Substitutions in a nanobody against peptide-methionine (R)-S-oxide reductase

The starting design is a 116-residue nanobody modelled against peptide-methionine (R)-S-oxide reductase from the Parcubacteria group. All structures and binding effects here are predicted by computation, and none is measured.

Target: MKKDEELSPDLRRVAREGGTETPGSGKYLHEKAKGMYHCAVCGAELFSSETKFDSGTGWPSFTEPVNLEQIELRDDSSEGMQRTEIRCKNCGAHLGHVFNDLPDGKAGKRYCINSVCLDLEKKD

Starting design: EVQLVESGGGLVQPGRSLTLSCAASGFTFRSYYMGWYRQAPGKQRELVAAIGDGGTNYADSVKGRFTISRDNAKNSIYLQMNSLRPEDTALYYCAAQPRSSMLLYWGQGTQVTVSS

Folding the sequences together gives this model.
């Protein structure tokens, strides 16, 4: 687990301060490599490339985490908005938000994640 | 209430240019990231361009041809579209995003049709 002083400014702003990276700016937005996405702060396994999809929103999106016990979902109404925050359960890092907006009315969730909060361990 | 009103769409010949405009109201404009998205018939809506604190981002398919800009005094963003191609035909949406949320607010869209 990285100490707060060891976090890059962008990672600290997002993971610890609750910011959001600009749409289209993330290093994993178009990433196609197979592997496991880990929490950039603590290294916990969060998402598999197998559930990653292109949502058209400008952030990496996943249909499910590797394990629901690795994440914490929190209702967050700060700044006058209702939203569901995703945090890494191991270290509390802010990861992004979850939505119930899969295309064509499909059941399930879109886990919308800031790339800066992830490190991809590529298979190979 | 967040309101986004797009204008400037139309029918144009390939190789020509258009400028889209989006007027925003109902929020503190400086506090939001802004962007343009588009949706072609039968396709998923996709990011075209975004403008935020770190500058601008563009879809690969429009780099070098499209330019997003922002005028905080007029609460507006623009999309300059040069060298238009038939595959740029789509409904173009203005979008607003709070800095602290991945929630996107959408306009009604303005149609751009590029036809030879």
């Amino acid at each position: 687990m990285k100490k707060d002083e060891e976090l890059s400014p962008d990672l600290r702003r997002v993971a610890r301060e609750g910011g959001t990276e600009t749409p289209g700016s993330g290093k994993y937005l178009h990433e196609k490599a197979k592997g496991m996405y880990h929490c950039a702060v603590c290294g916990a396994e969060l998402f598999s490339s197998e559930t990653k999809f292109d949502s058209g929103t400008g952030w990496p999106s996943f249909t499910e985490p590797v394990n629901l016990e690795q994440i914490e979902l929190r209702d967050d109404s700060s700044e006058g908005m209702q939203r569901t925050e995703i945090r890494c359960k191991n270290c509390g890092a802010h990861l992004g938000h979850v939505f119930n907006d899969l295309p064509d009315g499909k059941a399930g969730k879109r886990y919308c994640i800031n790339s800066v909060c992830l490190d991809l361990e590529k298979k190979d | 209430e967040v309101q986004l009103v797009e204008s400037g769409g139309g029918l144009v010949q390939p190789g020509r240019s258009l400028t889209l405009s989006c007027a925003a109201s109902g929020f503190t404009f400086r506090s939001y990231y802004m962007g343009w998205y588009r949706q072609a018939p039968g396709k998923q809506r996709e990011l075209v361009a975004a403008i935020g604190d770190g500058g601008t981002n563009y879809a690969d398919s429009v780099k070098g041809r499209f330019t997003i800009s922002r005028d905080n005094a007029k609460n507006s963003i623009y999309l300059q579209m040069n060298s238009l191609r038939p595959e740029d035909t789509a409904l173009y949406y203005c979008a607003a995003q709070p800095r602290s949320s991945m929630l996107l607010y959408w306009g009604q869209g303005t149609q751009v049709t590029v036809s030879s």

Residues are numbered sequentially along each chain, without an antibody scheme. The nanobody sits mostly on target loops. Its Tyr33, Leu47, Ala50, Asn57 and Gln97 gather around target Pro23, while its framework hydrogen-bonds to the backbone of target Asp54, Gly56 and Thr57. From CDR3, the third binding loop, Met102 reaches into a pocket formed by target Thr20, Trp59, Gly96, Phe99, Cys112, Ile113 and Asn114. All substitutions are in the binder.

Q: What does Gly52→His + Pro98→Phe + Met102→Trp do to the starting design?

A: The candidate ranks lower. It has no reliable pose, so its contacts are unknown. All three side chains grow, and tryptophan may be too bulky for the pocket that holds methionine.

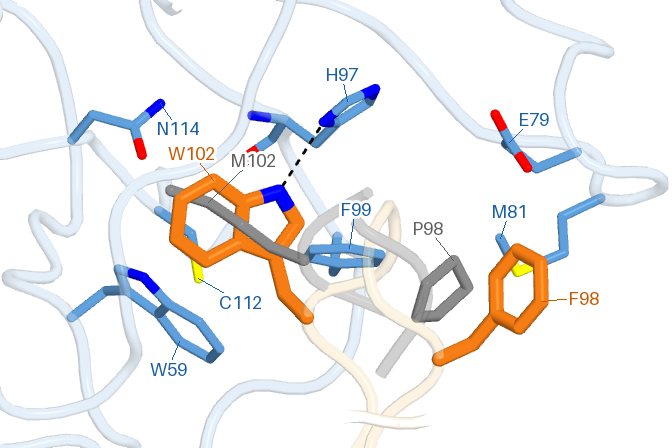
Met102→Trp and Pro98→Phe near target Trp59, Met81 and Phe99, with old side chains gray, new ones orange and target residues blue. In every panel, a dashed line is a polar contact in that particular model; the discussion ignores those that don't recur across predictions.

Q: How does Asn57→Phe + Tyr105→Ser fare?

A: Predicted affinity is lower, and the binder's placement is uncertain. In CDR2, a phenylalanine side chain cannot replace asparagine's hydrogen bond to the target Pro23 backbone. That may matter more than losing CDR3's Tyr105, which only grazes target Met81.

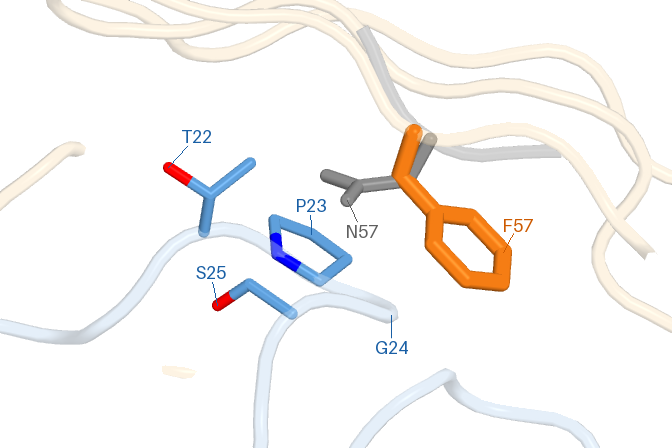
Asn57→Phe beside target Pro23, Gly24 and Ser25.

Q: What about Tyr33→Val + Met102→Leu?

A: This ranks worse, again without a dependable pose. In CDR1, valine lacks the hydroxyl that tyrosine offers the target Thr20 backbone, and branched leucine may fit the pocket less well than flexible methionine.

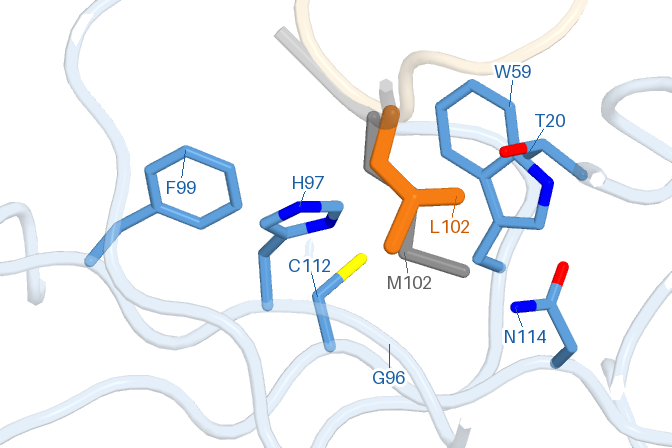
Met102→Leu among target Trp59, Phe99 and Cys112.

Q: What follows from Ser100→Gly + Ser101→Thr in CDR3?

A: The modelled interaction gets weaker. Glycine removes the hydroxyl that bonds to target Glu79 and may loosen the loop, though the structure is too uncertain to confirm this.

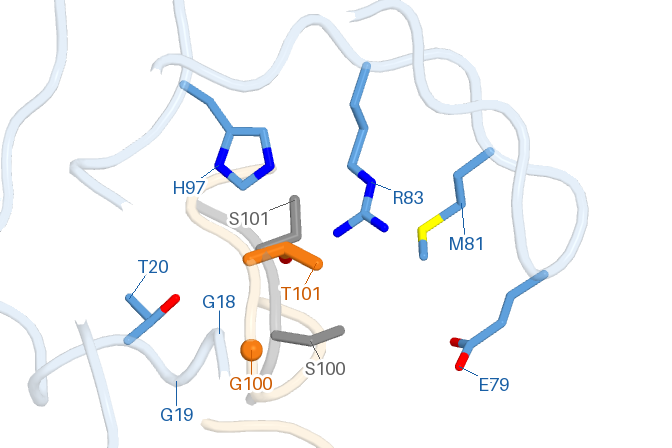
Ser100→Gly and Ser101→Thr near target Thr20, Glu79 and Arg83.

Q: How does Tyr33→Asp + Ser100→Thr + Met102→Gln compare?

A: It ranks far higher and becomes the best design so far. Asp33 hydrogen-bonds to target Thr22, giving up tyrosine's contacts with Thr20 and Pro23. Thr100 keeps the bond to target Glu79 and adds bonds to Arg83. Gln102 touches less of the pocket, but its amide bonds to the backbone of target His97 and Cys112. The new polar contacts may explain the gain, which cannot be assigned to one substitution.

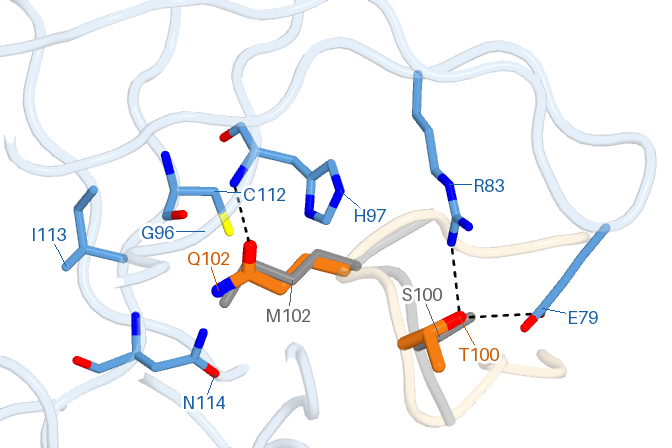
Met102→Gln and Ser100→Thr with target Glu79, Arg83, His97 and Cys112.

Q: From there, what does Gln97→Thr + Gln102→Met do?

A: Predicted affinity is higher, and both substitutions carry forward. In CDR3, the shorter Thr97 still rests against target Pro23 and Trp59. Met102 trades glutamine's hydrogen bonds for renewed contact with target Gly96, Ile113 and Asn114. A better fit at either position could be responsible.

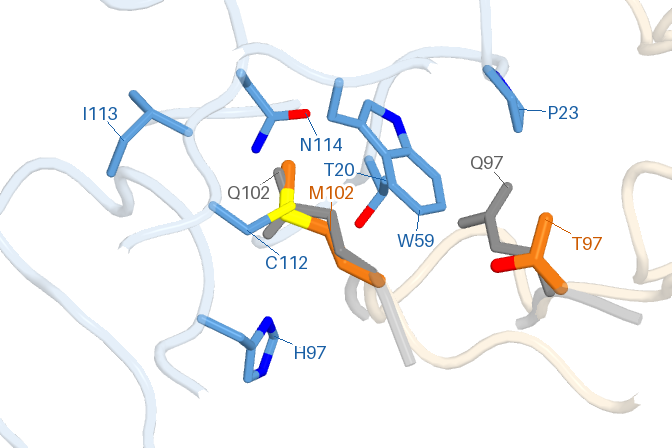
Gln102→Met and Gln97→Thr with target Pro23, Trp59 and Cys112.

Q: What happens with Thr97→Gly + Met102→Ala?

A: The candidate ranks far lower. No trustworthy pose emerges, but trimming both side chains probably removes packing around target Trp59 and leaves the pocket largely empty.

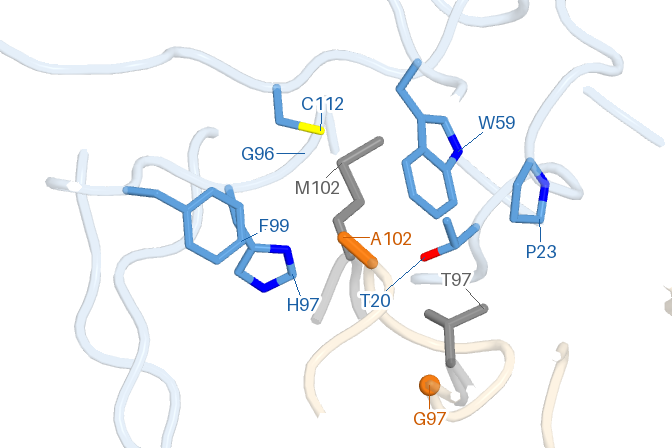
Met102→Ala and Thr97→Gly near target Pro23, Trp59 and Phe99.

Q: And Asp33→Tyr + Gly55→Asp?

A: The modelled interaction gets stronger, making this the best design so far. Tyr33 recovers the backbone bond to target Thr20 and the packing against Pro23. In CDR2, Asp55 hydrogen-bonds to target Thr22, where glycine made no lasting contact. The pair thus engages both target threonines, which may outweigh the loss of bonds from binder Thr100 and Ser101 to target Glu79 and Arg83.

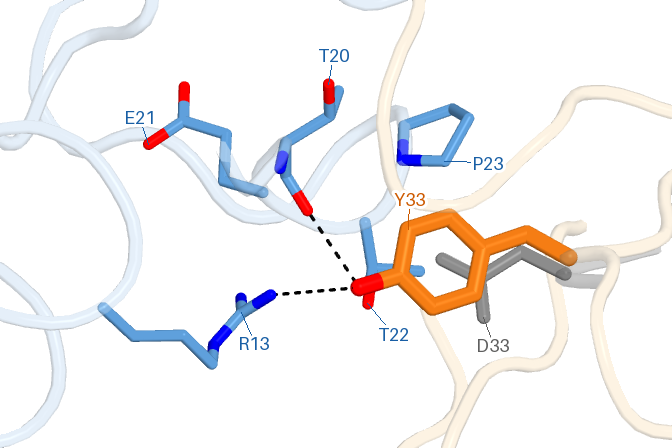
Asp33→Tyr beside target Thr20, Thr22 and Pro23.

Q: What is the effect of Ala50→Trp + Tyr105→Trp?

A: Predicted affinity is much lower. Trp50 in CDR2 touches target Pro23 as alanine did, and Trp105 leans on target Met81. However, binder Gln44, Leu47 and Asp55 each lose contact, suggesting that the added bulk displaces neighboring parts of the interface.

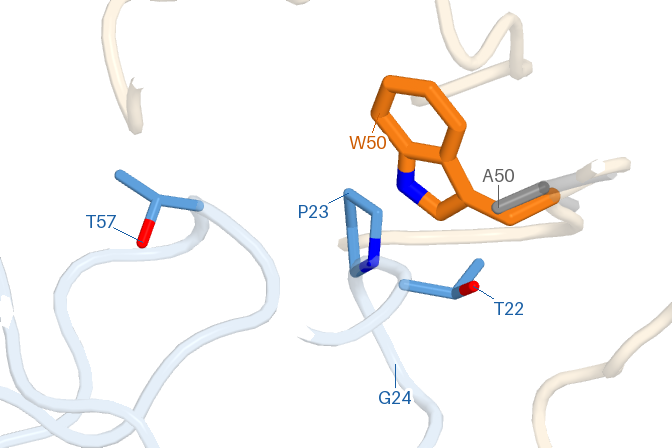
Ala50→Trp near target Pro23 and Thr57.

Q: Where does Ile51→Val + Asn57→Asp + Arg99→Phe land?

A: It ranks far worse. Position 51 hardly meets the target either way, and binder Phe99 keeps only part of arginine's backbone bonding to target Thr20. Asp57 loses the bond to the target Pro23 backbone, probably because a carboxylate cannot donate a hydrogen to a carbonyl.

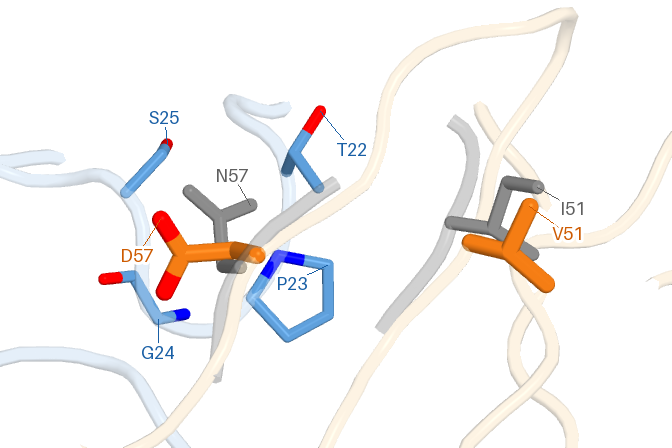
Asn57→Asp and Ile51→Val beside target Thr22, Pro23 and Gly24.

Q: What does Tyr33→Asp + Ser101→Thr bring?

A: The modelled interaction gets weaker. Thr101 adds a bond to target Arg83, but binder positions 33 and 99 each lose one to target Thr20. Asp33 now shares target Thr22 with binder Asp55, so their negative charges may repel.

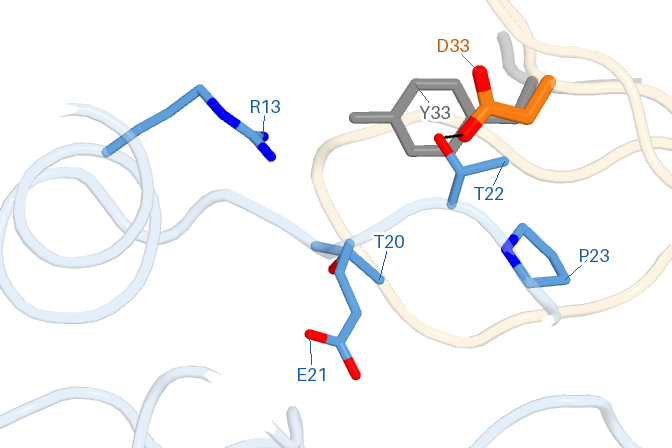
Tyr33→Asp near target Thr20, Glu21 and Thr22.

Q: How about Arg99→Asn + Tyr105→Phe?

A: Predicted affinity is essentially unchanged, and the best design so far stays. Asn99 keeps the backbone-to-backbone bond with target Thr20 but loses the bond to its side chain, and Phe105 loses a faint touch on target Met81. Neither lost contact appears essential.

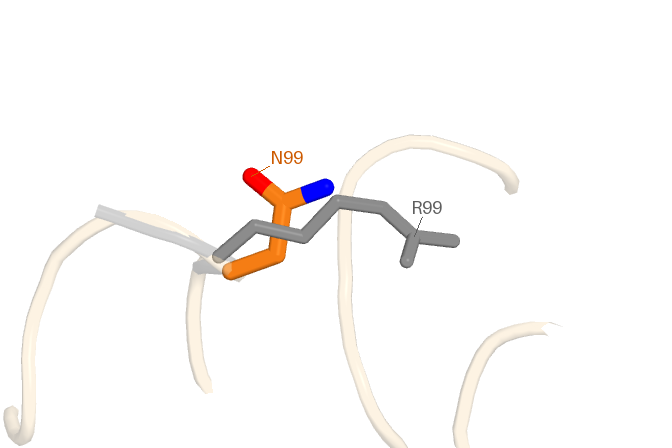
Arg99→Asn, with no target residue near enough to draw.

Q: What comes of Tyr33→Asp + Arg99→Ala?

A: The candidate ranks lower. Ala99 keeps the same backbone bond as the tolerated asparagine. Suspicion therefore falls on Asp33, which again exchanges a bond to target Thr20 for one to Thr22.

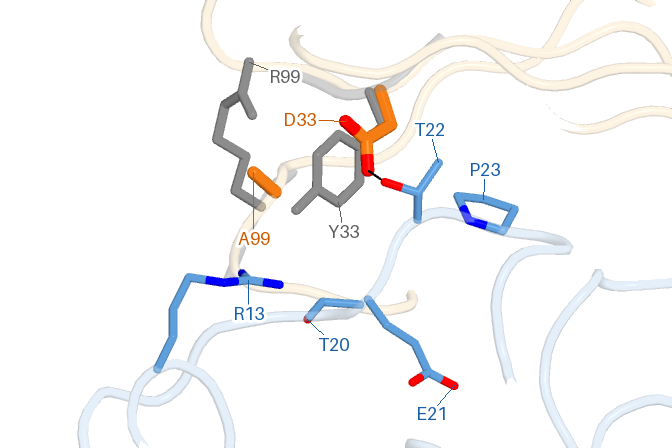
Tyr33→Asp and Arg99→Ala with target Thr20, Thr22 and Pro23.

Q: How does Met102→Leu + Leu104→Met perform?

A: The modelled interaction gets much weaker. In CDR3, Met104 preserves leucine's contacts with target Thr57 and Trp59. Leu102 falls short of target Ile113 and Asn114, which suggests that the pocket rewards reach as well as hydrophobicity.

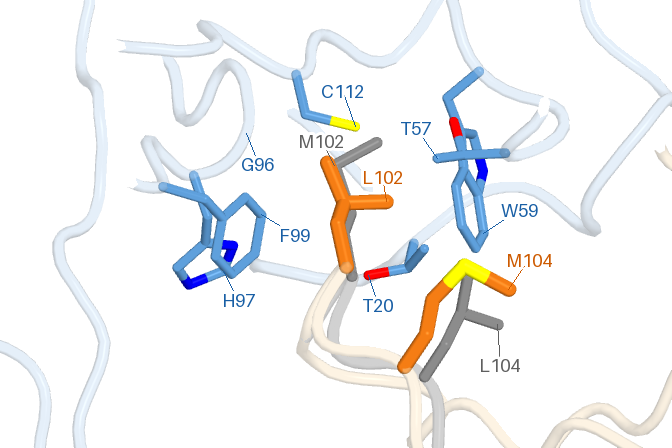
Met102→Leu and Leu104→Met among target Thr57, Trp59 and Phe99.

Q: What results from Tyr33→Asp + Thr97→Gln + Ser101→Thr?

A: It ranks far lower. The drop exceeds that for Tyr33→Asp + Ser101→Thr alone, favoring threonine at 97 in this setting. Gln97 still touches target Pro23 and Trp59, but binder Asp55 lets go of target Thr22, perhaps because the longer glutamine shifts the fit.

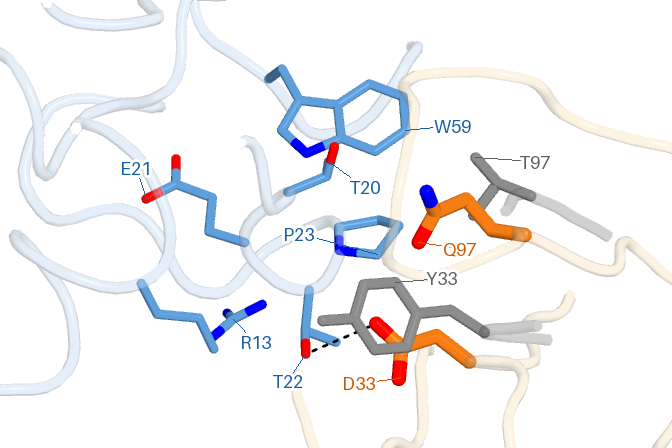
Tyr33→Asp and Thr97→Gln near target Thr22, Pro23 and Trp59.

Q: What about Thr97→Gly + Thr100→Ser + Ser101→Thr?

A: Predicted affinity is far lower. Position 100 only brushes the target before and after, and Thr101 gains a bond to target Arg83. The likelier causes are that Gly97 no longer contacts target Pro23 and Trp59, and binder Tyr33 loses its hold on target Thr20 and Thr22.

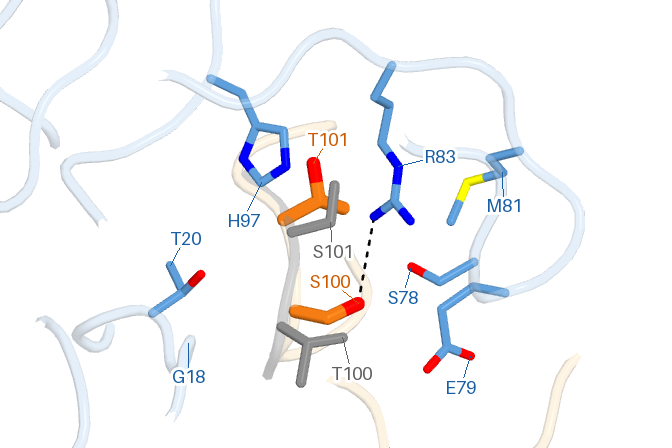
Ser101→Thr and Thr100→Ser near target Thr20, Glu79 and Arg83.

Q: What does Ser101→Ala + Met102→Ser do?

A: This candidate ranks much worse. Ala101 retains serine's contacts with target Thr20 and Arg83, whereas Ser102 touches only target Trp59. An underfilled pocket is the probable reason.

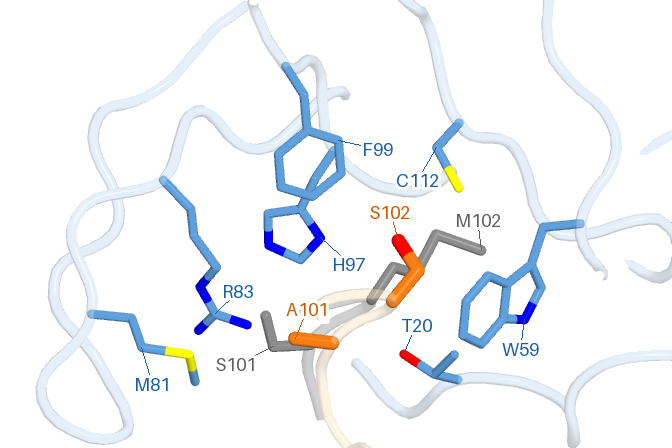
Met102→Ser and Ser101→Ala with target Trp59, Arg83 and Phe99.

Q: How does Tyr33→Asp + Asp55→Gly + Met102→Leu fare?

A: The modelled interaction gets far weaker. The first two substitutions undo the earlier gain around target Thr20 and Thr22. Leu102 again misses target Ile113 and Asn114, which plausibly adds to the cost.

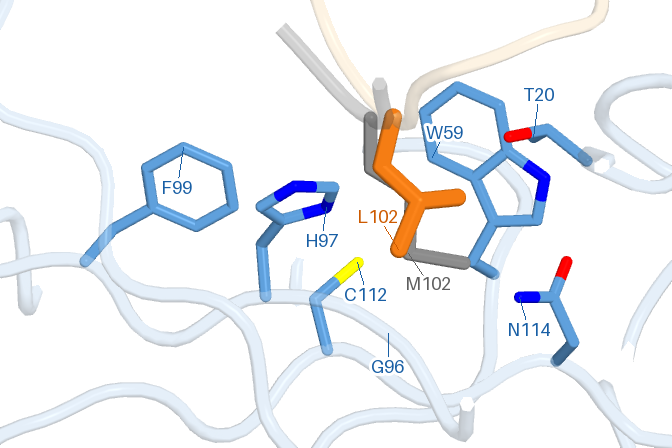
Met102→Leu among target Trp59, Cys112 and Asn114.

Q: What happens with Asn57→Leu + Arg99→Asn?

A: It ranks far lower. Since Asn99 was tolerated earlier, Leu57 is the likelier cause. It still lies against target Gly24 and Ser25 but loses the bond to the Pro23 backbone. Nearby, binder Leu47, Ala50 and Asp55 also lose contacts.

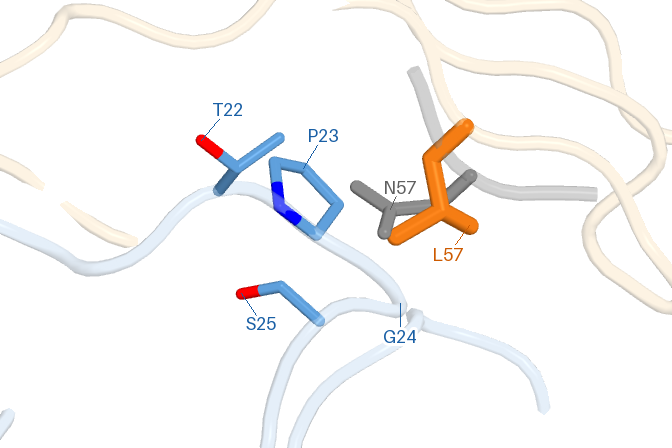
Asn57→Leu beside target Pro23, Gly24 and Ser25.

The best design overall is the candidate made by Asp33→Tyr + Gly55→Asp. With Tyr33 and Met102 restored, it differs from the start by Gly55→Asp + Gln97→Thr + Ser100→Thr. It ranks far higher than the start, and its interface is predicted with confidence.

Final design: EVQLVESGGGLVQPGRSLTLSCAASGFTFRSYYMGWYRQAPGKQRELVAAIGDGDTNYADSVKGRFTISRDNAKNSIYLQMNSLRPEDTALYYCAATPRTSMLLYWGQGTQVTVSS

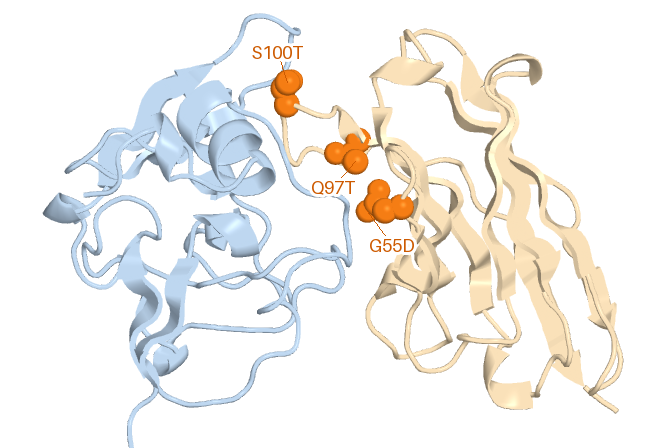
The whole final complex, with the target pale blue, the binder pale orange and side chains that differ from the start as orange spheres.

The predictions favor a binder that holds the target loop from Thr20 to Ser25 while filling the pocket beside target Trp59. On the binder, the loop is best served by tyrosine at 33 together with aspartate at 55, a hydrogen-bond donor such as asparagine at 57, and compact threonine at 97. The pocket favors a long, unbranched side chain at 102, with methionine in the best design and glutamine also appearing in an improved one. Binder Tyr37, Gln44, Leu47 and Leu104 support the interface along target Asp54 to Trp59, while position 99 works through its backbone and seems to allow some variation.

The predictions disfavor candidates with small, branched or very bulky residues at binder position 102, glycine at 97, tryptophan at 50, or aspartate at both 33 and 55. Extra hydrogen bonds from threonine at 101 never accompany an improvement. Because the substitutions were tested in groups, these preferences for single positions remain inferences.